User: The target is an SRPBCC family protein from Actinomycetes.

Target sequence: MAFRTFQQTSVVAAGTDMVWERITDFAGINEELMPLMRMRVPRAHRGTTVANVPVGASLGRVWIFYLGFLPLDYDRLTLTELEPGSHFQEVSTMLSMRRWEHRRELRRLDDGRTEVTDTIGFEPRIRFLAGLLEPVVRHLFAHRHRRLVRHFGG

Starting minibinder: MRLTPEELEVLERIARRRGRSAEEVRAFVEAAERLGLTLRELLEAFLAFVDDLTPEEAAEFARLEASA

The two are predicted to dock like this:
Amino acid sequence: MAFRTFQQTSVVAAGTDMVWERITDFAGINEELMPLMRMRVPRAHRGTTVANVPVGASLGRVWIFYLGFLPLDYDRLTLTELEPGSHFQEVSTMLSMRRWEHRRELRRLDDGRTEVTDTIGFEPRIRFLAGLLEPVVRHLFAHRHRRLVRHFGG
Amino acid sequence: MRLTPEELEVLERIARRRGRSAEEVRAFVEAAERLGLTLRELLEAFLAFVDDLTPEEAAEFARLEASA
Repeated sequence: MAFRTFQQTSVVAAGTDMVWERITDFAGINEELMPLMRMRVPRAHRGTTVANVPVGASLGRVWIFYLGFLPLDYDRLTLTELEPGSHFQEVSTMLSMRRWEHRRELRRLDDGRTEVTDTIGFEPRIRFLAGLLEPVVRHLFAHRHRRLVRHFGG
Repeated sequence: MRLTPEELEVLERIARRRGRSAEEVRAFVEAAERLGLTLRELLEAFLAFVDDLTPEEAAEFARLEASA
């Protein structure tokens, strides 16, 4: 089976509303990705956040750049679920992926901190590369979580 | 796909105003070619990368887009 799935979870020292604002804004998303990658919405969708895209609508090609300027990939980002302050889910295609699924969920803990869980599913277009790509995708999300914890505190 | 020298010069001028060298633009084009992007896709990625254009740049870029 070429389809792979995994989860990454971290706890950050901030309330869910503050975390939601950062993780749905592309500037905040790019802070999670730095310095590995940078995502850019098409110019026609500039100013759009994950929080204000209608469910079922596409942002066109959200371009992914490596080392600041080299095109690496794009995500035809389509949200299938959006609950403000709680979670979103995309089910998308990418240049490299036949299917890309990403759910990000926030859970408020009793002490006021926020648990952030990413659930990732993917199937590469070149199916035999799934085993090679899974560690790369896991590393990317581990990196994103380390940057979130650094930003908000753990 | 291959950019004409004139098309490449347009991209290089726009990029230079944003602090990017001609070498960086050529690396950008080479990366897009390795990904198998069409000219239209390359131009879209370039526009997403540079973020904004002056009115003069937009007119010039639109002519490039129309020819793609």

Expert: All structures and outcomes here come from computation, not from experimental measurement.

User: In what direction, if any, would the binder mutations E44→Q and A45→W move binding?

Expert: Sharply downward, with no reliable bound structure predicted. In the starting binder's third helix, E44 forms a salt bridge with target R61 and a hydrogen bond to target W63, while A45 lies against that tryptophan. Glutamine removes the charge, and the added bulk probably crowds W63. The starting sequence remains the working design.

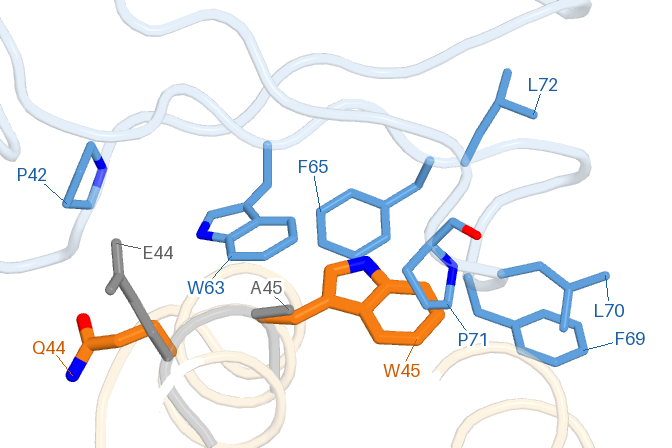
E44→Q and A45→W near target W63 and F65, with old side chains gray, new ones orange and target residues blue. Each close-up shows one of several predicted models, with close polar atoms joined by dashes; some don't hold up in repeat predictions, and the text doesn't count them.

User: Is the variant with A31→S and D51→Q worth pursuing?

Expert: Yes, it is predicted to bind better and becomes the working design. In helix 2, S31 keeps alanine's contact with target P71 but leaves L70. In the loop after helix 3, Q51 trades salt bridges with target R40 and R46 for packing against them, retaining a backbone hydrogen bond to R43. Binder D52 also loses its bridge to R43, so the contacts don't readily explain the gain.

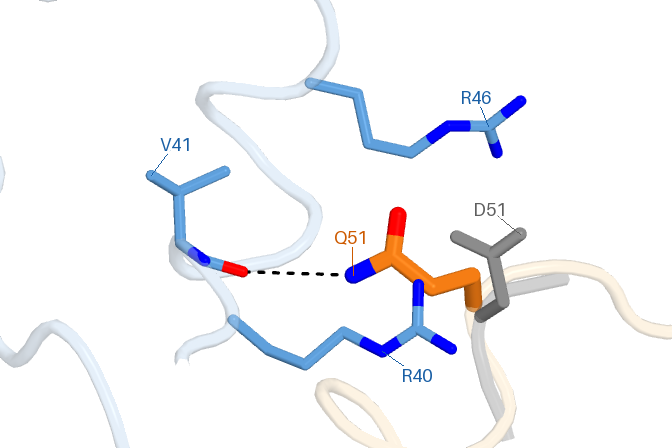
D51→Q beside target R40 and R46.

User: Would F28→R with F49→Q likely compromise the binder's hold?

Expert: Yes, severely: the prediction finds no dependable complex. Binder F28, in helix 2, touches target F65, F69 and P71, and F49, in helix 3, touches F65, G68 and F69. Two polar replacements probably suit this hydrophobic patch poorly. Both are discarded.

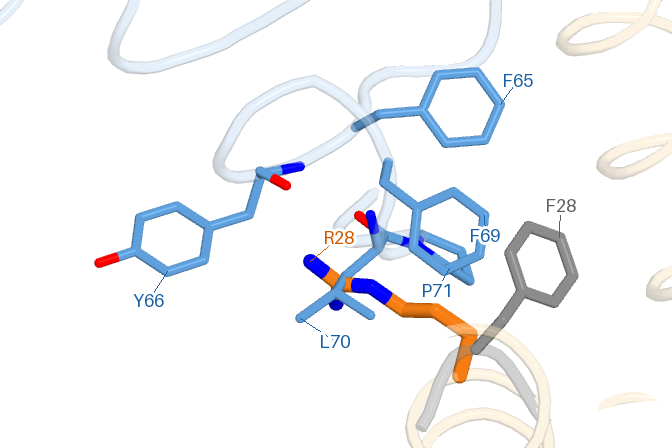
F28→R near target F65, F69 and P71.

User: Evaluate the effect of E24→Q and E44→K on affinity.

Expert: Predicted affinity falls steeply, and the binding mode becomes uncertain. Binder E24, in helix 2, rests against target F69, which the similarly sized glutamine could plausibly do too. Lysine at 44 is the likelier problem, since it puts a positive charge where glutamate pairs with target R61. Neither is kept.

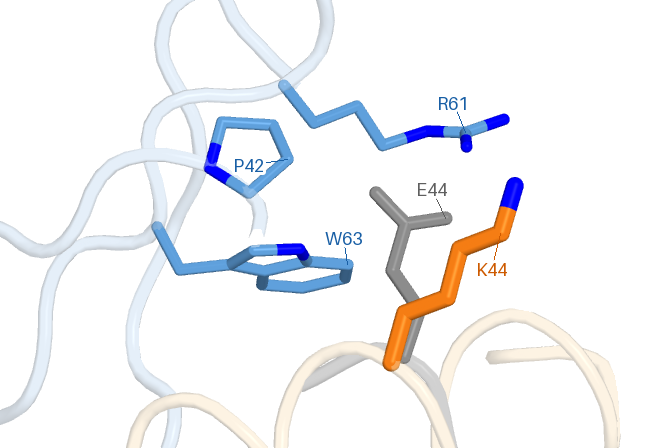
E44→K beside target R61 and W63.

User: Does binding survive R20→M, A45→G and F49→E intact?

Expert: No, it is predicted to weaken greatly, leaving no trustworthy placement. In the working design, loop residue R20 lies against target F69. Glycine at 45 removes the methyl group facing target W63 and may loosen the helix, while glutamate at 49 brings charge to the target's phenylalanines. Any could contribute, and none carries forward.

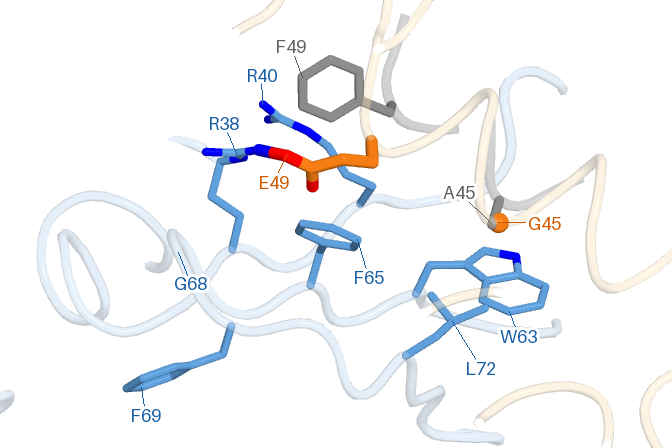
A45→G and F49→E near target W63, F65 and F69.

User: Do A45→I and F49→Q render the binder less effective?

Expert: Yes, far less effective in the prediction, which yields no convincing complex. Branched isoleucine may not fit where alanine meets target W63, and glutamine again puts a polar group by target F65 and F69. The working design stands.

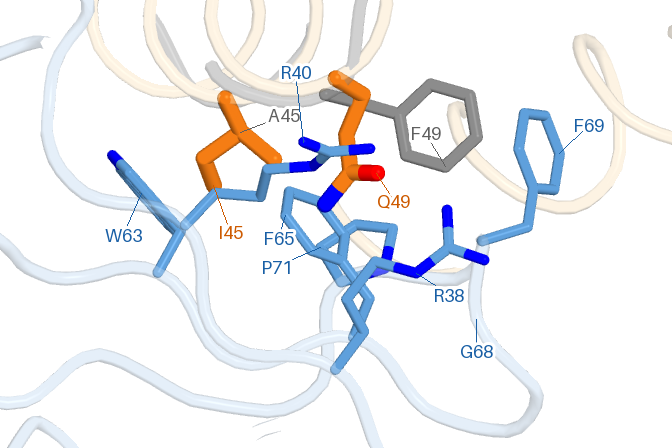
A45→I and F49→Q near target W63, F65 and F69.

User: Which way, if at all, would E41→R and L53→I move binding?

Expert: Far downward, with no credible docking predicted, so both are dropped. Binder E41, in helix 3, touches target W63 and bridges to R61, which arginine would be expected to repel. Loop residue L53 only grazes target R43, making the charge reversal the stronger suspect.

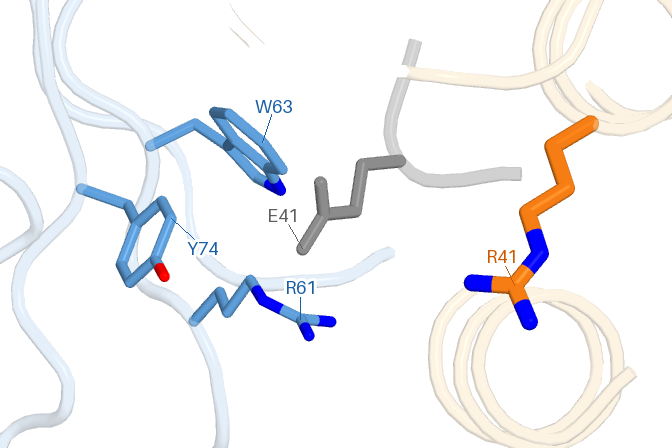
E41→R beside target R61 and W63.

User: Is R20→L with A48→W worth pursuing for binding?

Expert: No, it is predicted to bind much worse, with no settled position on the target. Binder A48, in helix 3, sits against target W63, where a second tryptophan probably lacks room. Leucine also shortens the side chain reaching from 20 to target F69. The working design is unchanged.

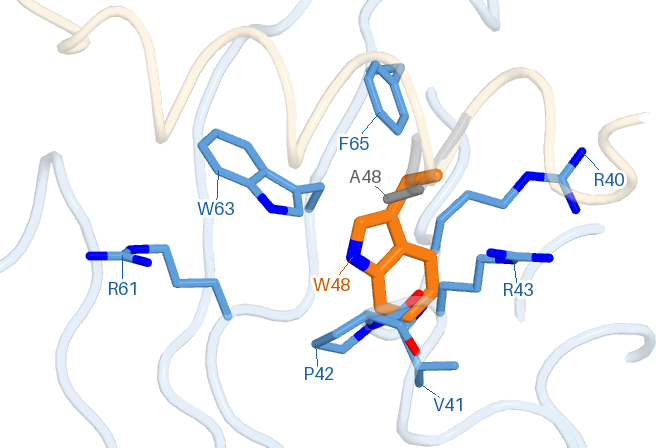
A48→W near target W63 and F65.

User: Would E41→D and F49→A likely compromise the hold?

Expert: Unlikely; the hold is predicted to tighten, and this becomes the working design. The shorter D41 keeps the salt bridge to target R61, though it no longer packs against R61 or W63. A49 still touches target F65 and F69 but not G68. Binder A48 gains contact with F65, while Q51 stops packing against target R46. A smaller residue at 49 may let the helix settle closer, though neither mutation is tested alone. The ring there is evidently dispensable, so the earlier losses may reflect polarity or the accompanying mutations.

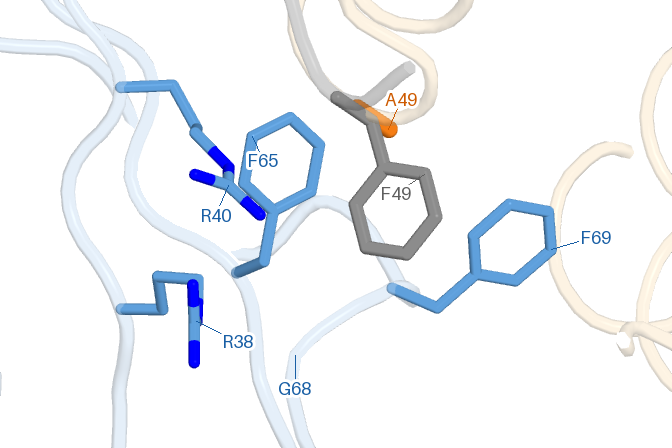
F49→A beside target F65, G68 and F69.

User: Evaluate the effect of A45→P and F46→L on affinity.

Expert: Computed affinity decreases greatly, and no clear bound arrangement emerges. Proline lacks the backbone hydrogen a helix needs, so it probably distorts helix 3 just where it meets target W63. Binder F46 only brushes target F69, although leucine could also alter the binder's own packing. Both are set aside.

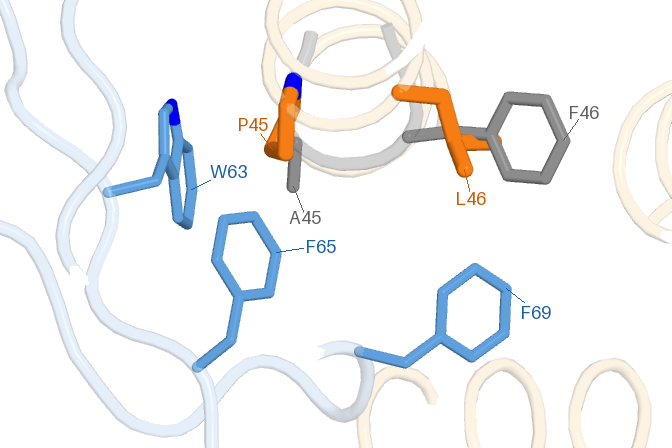
A45→P and F46→L near target W63, F65 and F69.

User: Does binding come through V25→F, E44→V and A48→F intact?

Expert: No, the prediction shows a large loss and no reliable complex. Valine at 44 can make neither the salt bridge to target R61 nor the hydrogen bond to W63. Phenylalanine at 48 probably crowds target W63 and F65, and it also enlarges helix 2 at position 25, which hardly reaches target F69. None is retained.

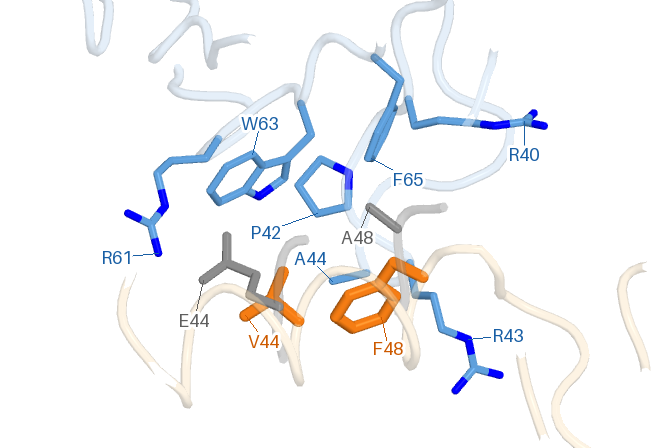
E44→V and A48→F near target R61, W63 and F65.

User: Do E44→H and V50→A make the binder less effective?

Expert: Yes, predicted binding is much poorer, so the working design stays. A complex is still modelled, but H44 only skims target W63, having lost the hydrogen bond and the bridge to R61. Position 50, in helix 3, has no consistent target contact before or after. That points to the missing glutamate, though an effect on the binder's fold remains possible.

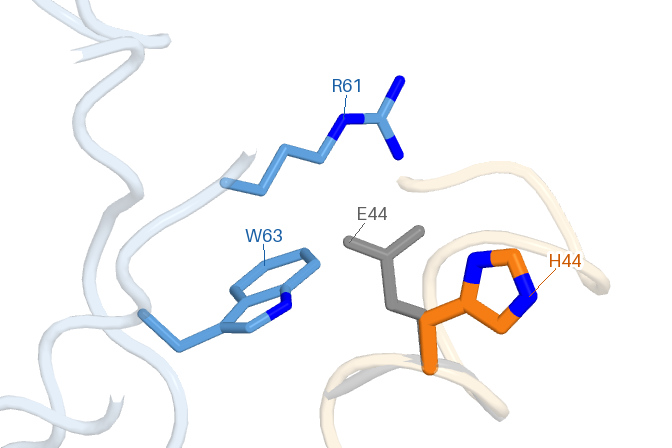
E44→H beside target R61 and W63.

User: In what direction would E33→R, A48→S and S67→T move binding?

Expert: Upward, the prediction says, and all three enter the working design. S48 preserves alanine's packing against target W63 and F65, consistent with a site that takes small residues. Positions 33, in helix 2, and 67, in helix 4, make no lasting target contact either way. Elsewhere, binder R20 gains a hydrogen bond to the backbone of target G68, and binder F46 now packs against F69. These may explain the gain, but no single mutation can be credited.

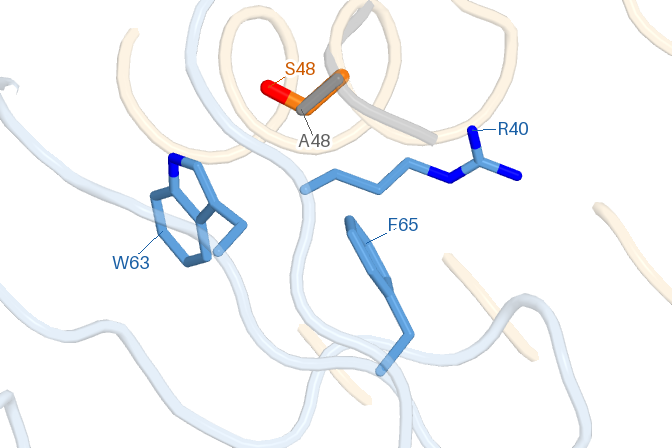
A48→S beside target W63 and F65.

User: Is the L37→F and A66→L variant worth pursuing?

Expert: No, it is predicted to bind far worse and is dropped. In the loop before helix 3, F37 keeps leucine's contact with target W63 and adds P71. However, the binder loses the hydrogen bond from R20 to target G68 and the packing of F46 against target F69. Position 66, in helix 4, stays out of steady contact. The larger ring may shift the binder, costing more than it adds.

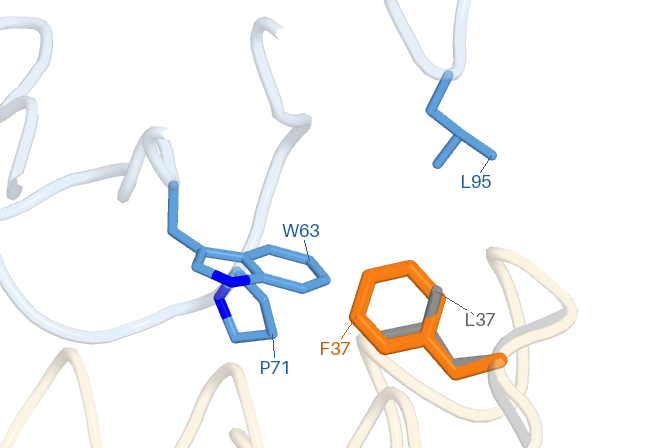
L37→F near target W63, P71 and L95.

User: Would S48→A with D52→P likely compromise the hold?

Expert: Yes, heavily, with no firm binding mode predicted. Alanine at 48 already fits against target W63 and F65 in earlier designs, so suspicion falls on proline. It removes the salt bridge from binder D52 to target R46 and constrains the loop after helix 3. Neither mutation is adopted.

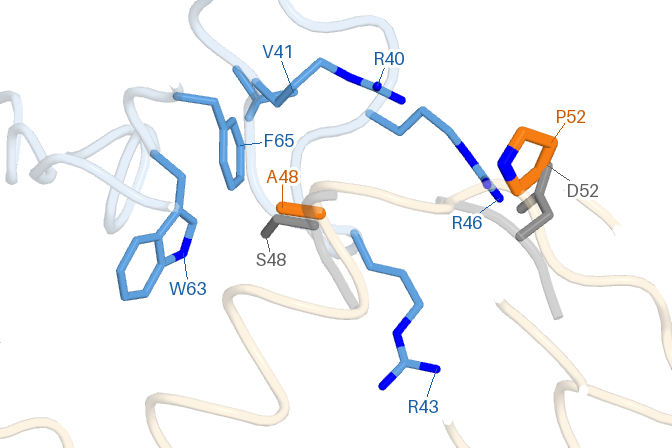
S48→A and D52→P near target R46, W63 and F65.

User: Evaluate the effect of R20→Y and D52→A on affinity.

Expert: Predicted affinity drops sharply, and the complex cannot be placed with confidence. Tyrosine might still touch target F69 but is unlikely to reproduce arginine's hydrogen bond to the G68 backbone. Alanine cannot pair with target R46. Either loss could matter, and both mutations are rejected.

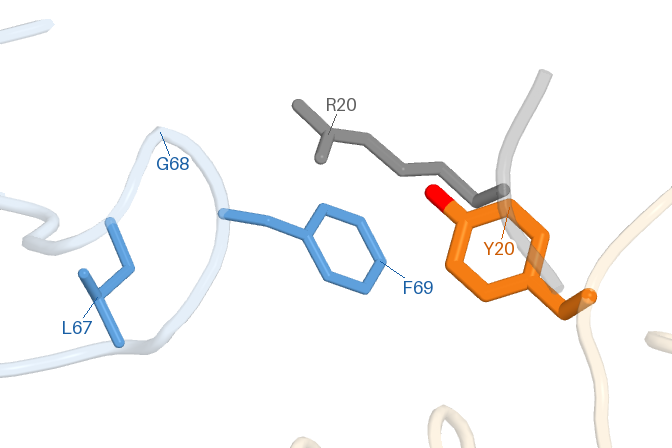
R20→Y near target G68 and F69.

User: Which design comes out best overall?

Expert: The working design from round 13, predicted to bind far better than the start and with a confidently modelled interface. It carries A31→S, E33→R, E41→D, A48→S, F49→A, D51→Q and S67→T.

Final sequence: MRLTPEELEVLERIARRRGRSAEEVRAFVESARRLGLTLRDLLEAFLSAVQDLTPEEAAEFARLEATA

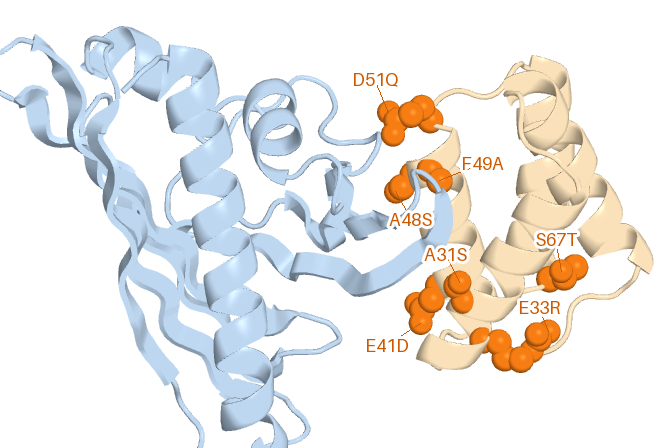
The final complex, with the target pale blue, the binder pale orange and side chains that differ from the start as orange spheres.

User: What does this target want from a binder?

Expert: The predictions favor close packing on its hydrophobic strands, flanked by acidic residues that meet its arginines. Because the mutations come in groups, each preference is an inference.

At target W63, they favor E44, which hydrogen-bonds to the ring and shares target R61 with binder D41. Beside it belong small binder residues: alanine at 45, serine or alanine at 48, and alanine at 49, together covering target W63, F65 and F69.

Binder F28, L35, L37 and F46 supply hydrophobic packing across target W63, F69, P71, L72 and L95. At the edges, binder R20 bonds to the backbone of target G68, S31 bonds to target Y66 in the final model, and D52 pairs with target R46. Position 51 needs no charge.

The predictions disfavor replacing E44, R20 or D52, placing positive charge opposite target R61, and putting long polar side chains at 28 or 49. They also weigh against bulky rings at 37 or 48, and against larger residues, glycine or proline at 45.